# A minibinder for a Dictyosteliales PAS domain-containing protein

A methionine sits in the middle of this site, offering a flexible, greasy side chain among arginine, glutamate, leucine and valine neighbours. It belongs to a helix of the target, a PAS domain-containing protein from Dictyosteliales. The binder was a helical miniprotein of 69 residues.

Target sequence: MVEISEEFCKILGYSSIQHFDESHVGNNVIWDDLVHPQIIPFTNRYAMEALVKGLRSFQRPCIFRKSNGRYLSVNLLVQFDNDYTVFKTSILQQYSEVSHDLSGEYIVREFRGKQACLELDDTFI

Starting binder: SPPPTPAERERIRRDFKEAMKLVKKLKKKYAGDPDMIDLIEKAEALARKAKGVAPMHIIKNGLKYYAAQ

Here is the predicted structure of the unmutated complex.
Amino acid sequence: MVEISEEFCKILGYSSIQHFDESHVGNNVIWDDLVHPQIIPFTNRYAMEALVKGLRSFQRPCIFRKSNGRYLSVNLLVQFDNDYTVFKTSILQQYSEVSHDLSGEYIVREFRGKQACLELDDTFI
Amino acid sequence: SPPPTPAERERIRRDFKEAMKLVKKLKKKYAGDPDMIDLIEKAEALARKAKGVAPMHIIKNGLKYYAAQ
Repeated sequence: MVEISEEFCKILGYSSIQHFDESHVGNNVIWDDLVHPQIIPFTNRYAMEALVKGLRSFQRPCIFRKSNGRYLSVNLLVQFDNDYTVFKTSILQQYSEVSHDLSGEYIVREFRGKQACLELDDTFI
Repeated sequence: SPPPTPAERERIRRDFKEAMKLVKKLKKKYAGDPDMIDLIEKAEALARKAKGVAPMHIIKNGLKYYAAQ
């Protein structure tokens, strides 16, 4: 289950959490439904690497599709609960809107090779 | 947290089998890369300990990424 805030919804152009929920018919992986398709593989990798390293949260660049179909680059914080059952996502900073079609050089520079990391006190429970 | 439902247990079992197939494939693919072998072995160990749907989903999909490279 993925929990989002009213602020997250507003930043992405949804009028409410209910509007957001109605737009994203029910799955466990919010990444694939919201994330720019060209970077989905990297976000899945980031989540796995964080999990195997025992991180309880990480900050990564991410690109979300807004309700109007345009793409927004952000600094994303992801927080796991103790069981890694719920992912809580927060937009820490908005950067810029980006192209629907990203160049390979941009993707390599911004996403390839980077590890899910940053802060952490970790406990696997 | 509540125990998995029967449907969730079936999904966990299926995902575990897929993850183990990927681990085997990846160990062959990356045999000469110690950093990658270390990552694969840590993911394997965690998959064997995973009790919930979300951790297994994350492990399986992360391993699929590397298998596709």

All structures here were computed, as was every judgement that a mutation strengthened, weakened or preserved binding; nothing was measured. Each mutant was made from the best design so far, the baseline, and compared with it. Mutations always refer to the binder.

## Helix 3 and the target's helical face

In the starting model, binder helix 2 laid L39, K42 and L46 against the target's V52, with L46 also reaching L51. Helix 3 ran along the target from F42 to E49.

The first mutant, Y66Q, replaced a helix 3 tyrosine that lay against the target's R45 and M48 and hydrogen-bonded to E49. The result was a large predicted loss, and the complex could not be modelled reliably. Glutamine can form hydrogen bonds, but it probably lacked the reach and flat surface of the ring.

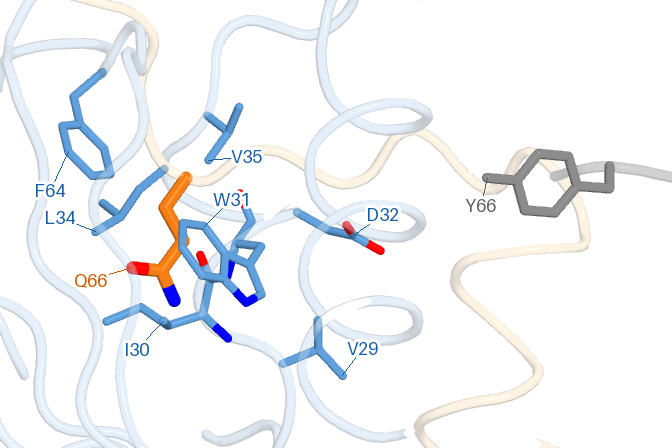
Y66Q overlaid on the baseline pose near target V29 to D32, with the old side chain gray, the new one orange and target residues blue. Dashes in these pictures mark polar contacts in a single prediction; the text counts only contacts that most of the models share.

I58P, Y65D and Y66R came together. In helix 3, I58 had touched the target's A47, M48 and F87, Y65 its F42 and R45, and Y66 its R45, M48 and E49. This mutant ranked far worse and had no dependable binding geometry. Proline could have disrupted the helix, and both rings were gone, so the blame could not be divided.

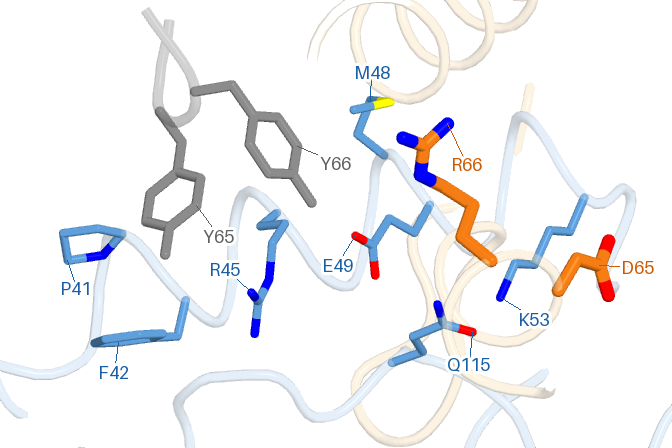
Y65D and Y66R overlaid on the baseline pose, with target F42, R45, M48 and E49.

R11F altered a helix 1 residue with no consistent target contact, while Y65M removed the ring beside the target's F42 and R45. The predicted effect was negative, and the binder's placement became uncertain. Methionine may have been a poor substitute for a flat ring, though R11F could also have contributed.

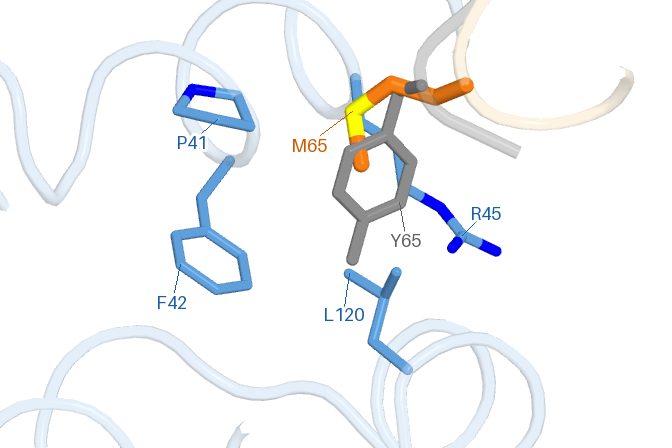
Y65M beside target P41, F42 and R45.

Y65R changed that same tyrosine on its own. It ranked worse. The arginine still met the target's R45 but lost F42, and new contacts elsewhere (binder V53 with target N28, I58 with N44, and L63 with M48) did not compensate. Trading an aromatic partner for a positive charge beside another arginine was the likely cost.

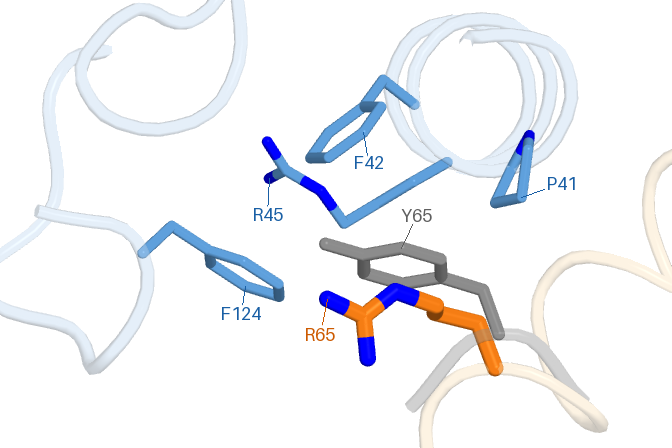
Y65R with target P41, F42 and R45.

A43Q and V53Y enlarged two peripheral residues: A43 in helix 2 had grazed the target's M48 and V52, and V53 in helix 3 had brushed N28. The pair was predicted to be very damaging, leaving no trustworthy model of the complex. Either larger side chain might have crowded the interface or the binder's own fold.

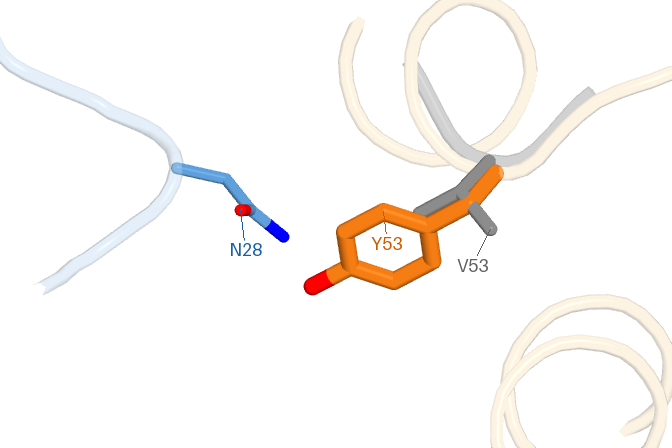
V53Y overlaid on the baseline pose near target N28.

Y66W put a larger ring where tyrosine had met the target's R45, M48 and E49. A predicted loss followed, with no reliable arrangement of the chains. Aromatic character alone seemed insufficient, perhaps because tryptophan differs in shape and places its hydrogen-bond donor elsewhere.

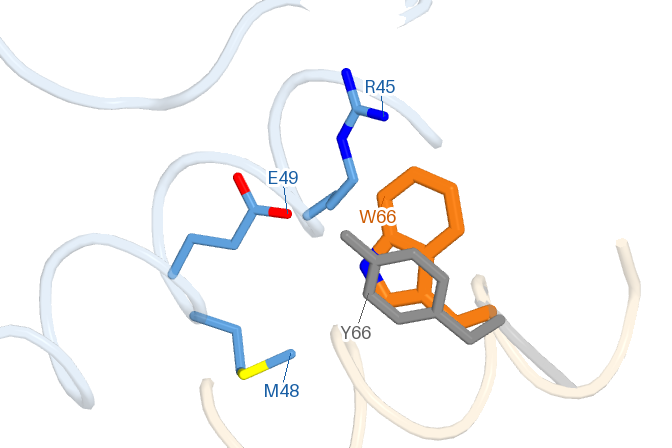
Y66W overlaid on the baseline pose, with target R45, M48 and E49.

G62K added a long side chain to a helix 3 glycine that skimmed the target's N44 and M48, and Y66R again removed the tyrosine bonded to E49. The mutant ranked far worse and could not be placed with confidence. Arginine might have paired with E49, but it would also have neighboured the target's positive R45, and lysine may not have fitted at position 62.

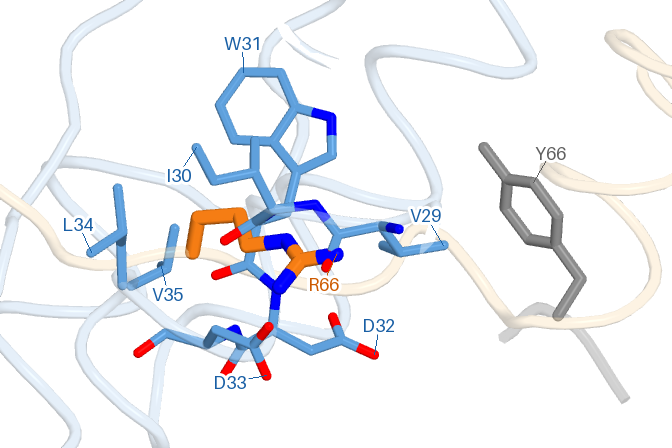
Y66R overlaid on the baseline pose, with target V29 to V35 drawn.

N61W replaced a helix 3 asparagine resting against the target's N44. This brought a predicted gain and became the baseline. Tryptophan kept the N44 contact, and binder L63 now engaged the target's M48. The broad ring probably covered N44 more fully and may have helped seat the helix.

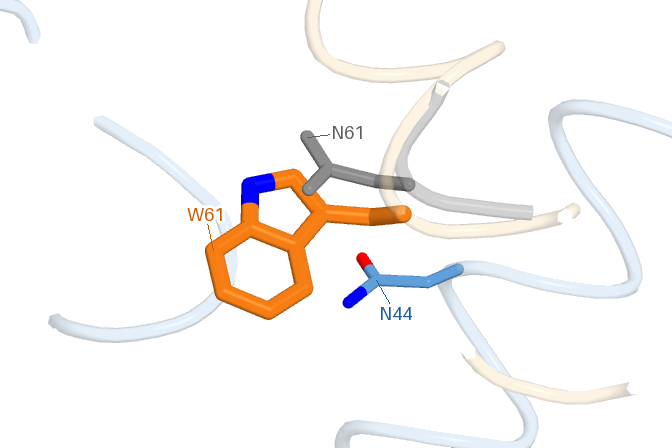
N61W against target N44.

Y66D, made with W61 in place, swapped the tyrosine spanning the target's R45, M48 and E49 for a short acid. Its predicted effect was strongly negative, and no credible complex emerged. Aspartate offered little surface to M48 and probably repelled E49.

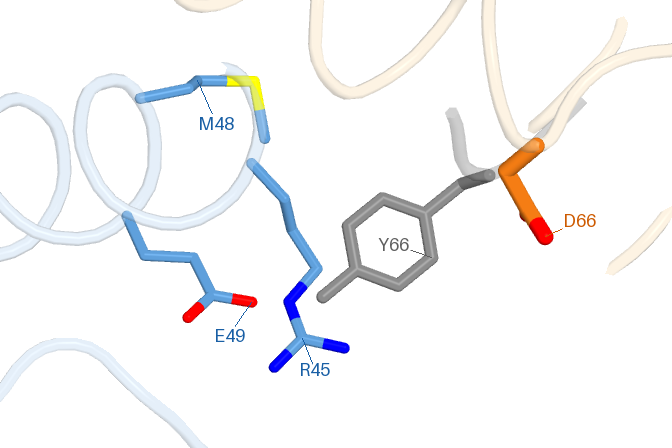
Y66D overlaid on the baseline pose, with target R45, M48 and E49.

Y66F removed only the hydroxyl, the group that had bonded to the target's E49. It ranked far worse. Phenylalanine still lay against R45 and M48, but the hydrogen bond was gone. This was the cleanest evidence that position 66 needed a well-placed donor as well as a ring.

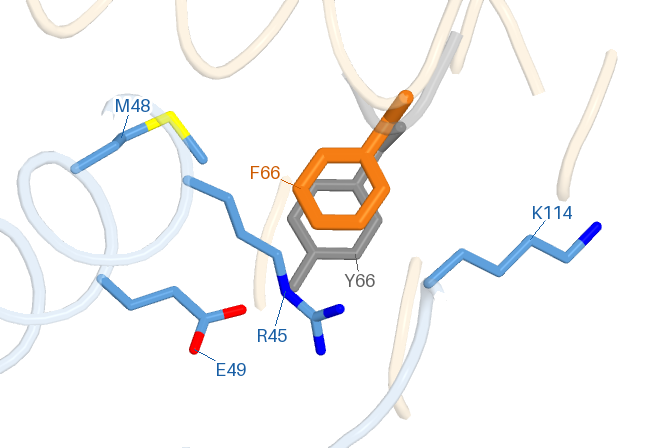
Y66F with target R45, M48 and E49.

A43T, I58F and G62Y all added bulk around the target's M48. A43 and G62 had touched it lightly, while I58 had nestled among A47, M48, L51 and F87. The combination gave a large predicted loss and no well-defined binding mode. Overcrowding was plausible, although no single mutation could be held responsible.

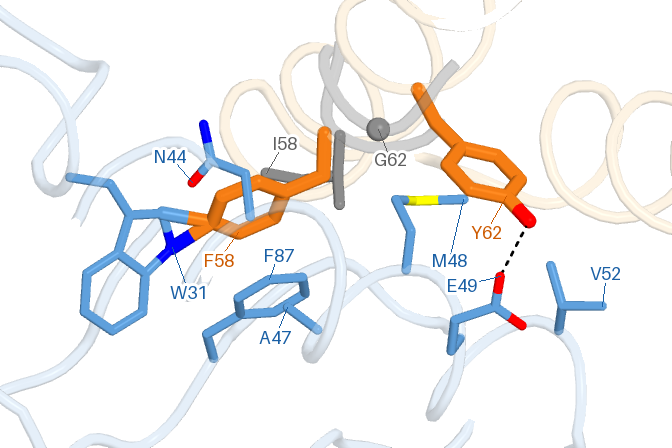
I58F and G62Y among target N44, A47, M48, V52 and F87.

Y65R was then made on the W61 baseline, where Y65 touched the target's P41, F42 and R45 and also hydrogen-bonded to R45. It was predicted to be severely damaging, and this time the binder had no settled position. The tyrosine's fuller role in this background may explain why the penalty exceeded the earlier one.

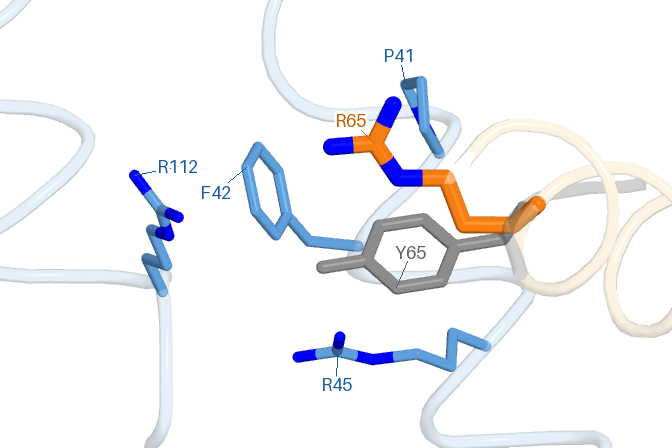
Y65R near target P41, F42, R45 and R112.

## The margins of the interface and the patch around target F87

R11Y changed the helix 1 arginine that lacked a regular target partner, and I59T changed a helix 3 residue just within reach of the target's M48. Together they ranked far worse, without a reliable docked structure. Such sparse contacts did not explain the loss, though threonine may have weakened the helix or the binder's core.

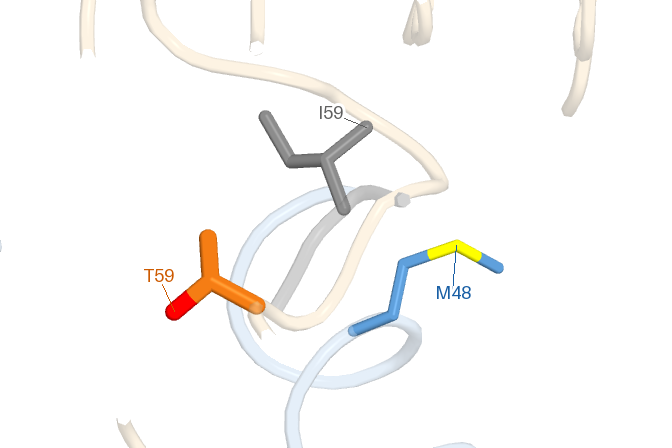
I59T overlaid on the baseline pose near target M48.

P55L and L63E altered helix 3 residues that leaned on the target's Y84 and M48, respectively. The predicted effect was strongly negative, and the model of the complex was unreliable. A charge against methionine was an obvious suspect, but losing the proline may also have mattered.

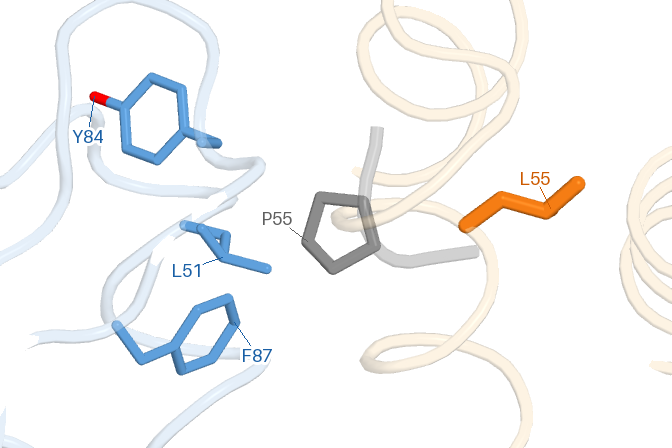
P55L overlaid on the baseline pose, with target L51, Y84 and F87.

M36L and K49N changed two helix 2 residues, neither in sustained contact with the target. The pair was predicted to be advantageous and was carried forward. The new residues made no lasting target contacts either, so the interface did not account for the gain. An effect on the binder's own structure was possible.

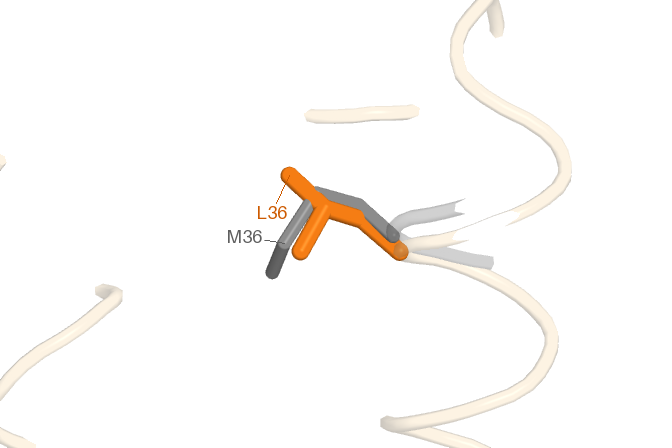
M36L, with no target residue close enough to be drawn.

P4L altered an N-terminal loop residue with no stable target contact, and Y65H shrank the ring that met the target's P41, F42 and R45. This mutant ranked worse. Histidine still touched R45 but lost the hydrogen bond to it, along with P41 and F42. Elsewhere, binder R11 gained a hydrogen bond to target N28, and binder S1 lost one to target T85. The smaller ring probably covered too little, though P4L was not tested separately.

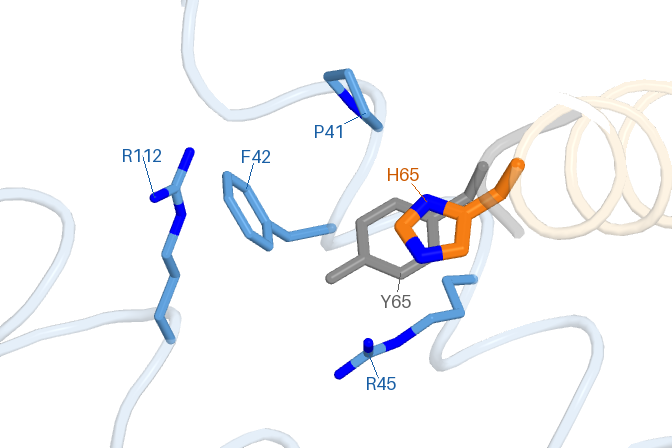
Y65H with target P41, F42, R45 and R112.

R11E, A54G and G62A were combined next. R11 had no persistent target partner, A54 in helix 3 lightly met the target's M1, V29, T85 and F87, and G62 skimmed N44, R45 and M48. A large predicted loss resulted, and the binder's position was unresolved. Glycine might have loosened the helix, a methyl at 62 might have obstructed close approach, or the charge reversal might have disturbed the fold.

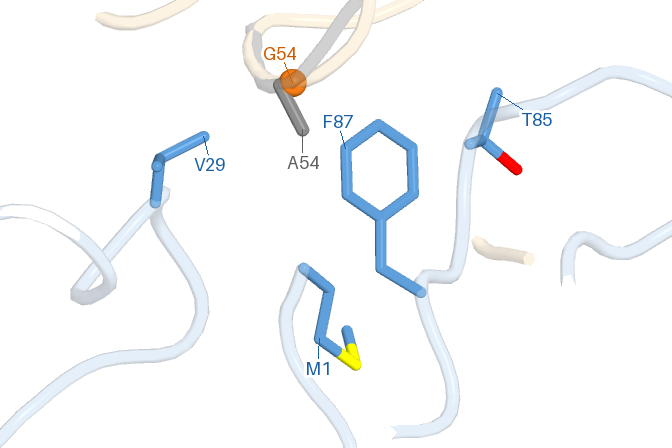
A54G overlaid on the baseline pose, with target M1, V29, T85 and F87.

E8Q, P55E and I58V formed another triple mutant. E8 in helix 1 had brushed the target's N28, P55 had rested on Y84, and I58 had contacted N44, A47, M48 and F87. It ranked better and became the baseline. Q8 now grazed V29, E55 kept Y84, and V58 retained A47 and F87 while giving up N44 and M48. A compact valine may have seated the helix more comfortably, but the credit belonged to the set.

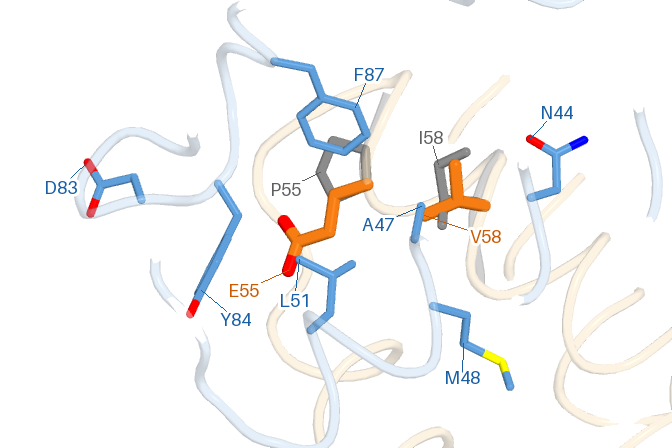
I58V and P55E with target A47, M48, Y84 and F87.

E55D shortened the side chain lying against the target's Y84, and L63I reshaped the one against M48. The pair was predicted to be highly damaging. D55 still met Y84, whereas I63 only grazed M48, and binder V58 picked up an M48 contact. Poorer coverage of the methionine by I63 was a possible cause, as was the lower helix preference of both new residues.

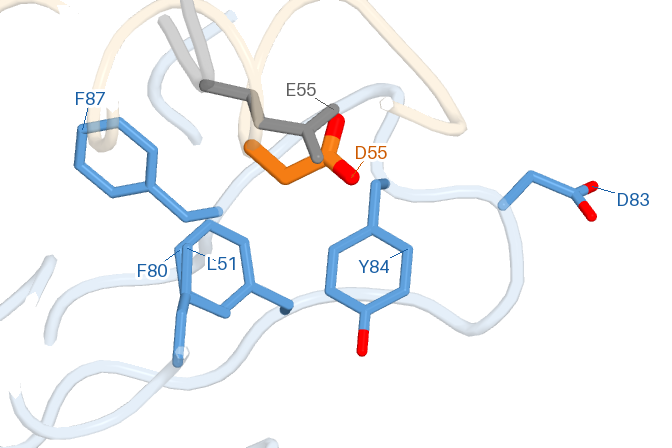
E55D near target L51, D83, Y84 and F87.

## The assembled interface

The best design carried E8Q, M36L, K49N, P55E, I58V and N61W. It ranked far better than the start, and its interface was predicted with confidence.

Final binder: SPPPTPAQRERIRRDFKEAMKLVKKLKKKYAGDPDLIDLIEKAEALARNAKGVAEMHVIKWGLKYYAAQ

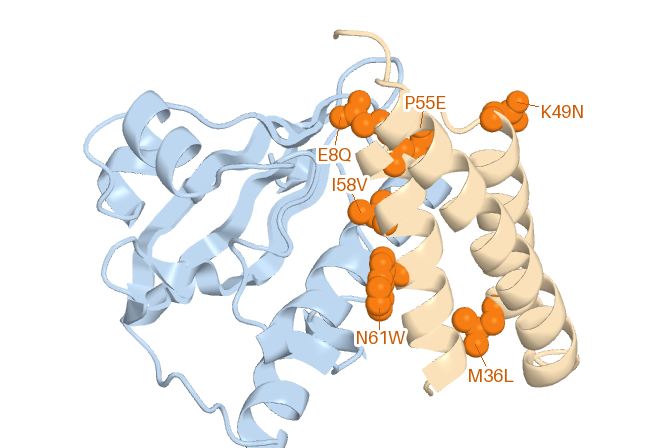
The final complex, with the target pale blue, the binder pale orange and side chains that differ from the start as orange spheres.

The predictions favored two binder tyrosines above all. Y66 covered the target's M48 and hydrogen-bonded to E49, while Y65 lay across P41, F42 and R45 and hydrogen-bonded to R45. Every mutant that replaced either ranked lower. A broad ring at binder position 61, over the target's N44, was also favored.

Aliphatic residues supplied much of the remaining surface: binder L63 against target M48, V58 against A47 and F87, A54 against F87, and L39 and L46 around V52. Binder E55 lay on the target's Y84. Hydrogen bonds from binder S1, H57 and Q69 to target T85, D32 and R112, respectively, completed the model, though those binder positions were never mutated.

The predictions argued most directly against losing the Y66 hydroxyl or placing arginine at binder position 65. Less certainly, since these mutations came only in combinations, they disfavored added bulk at binder positions 43, 58 and 62, and a charged or β-branched replacement for L63.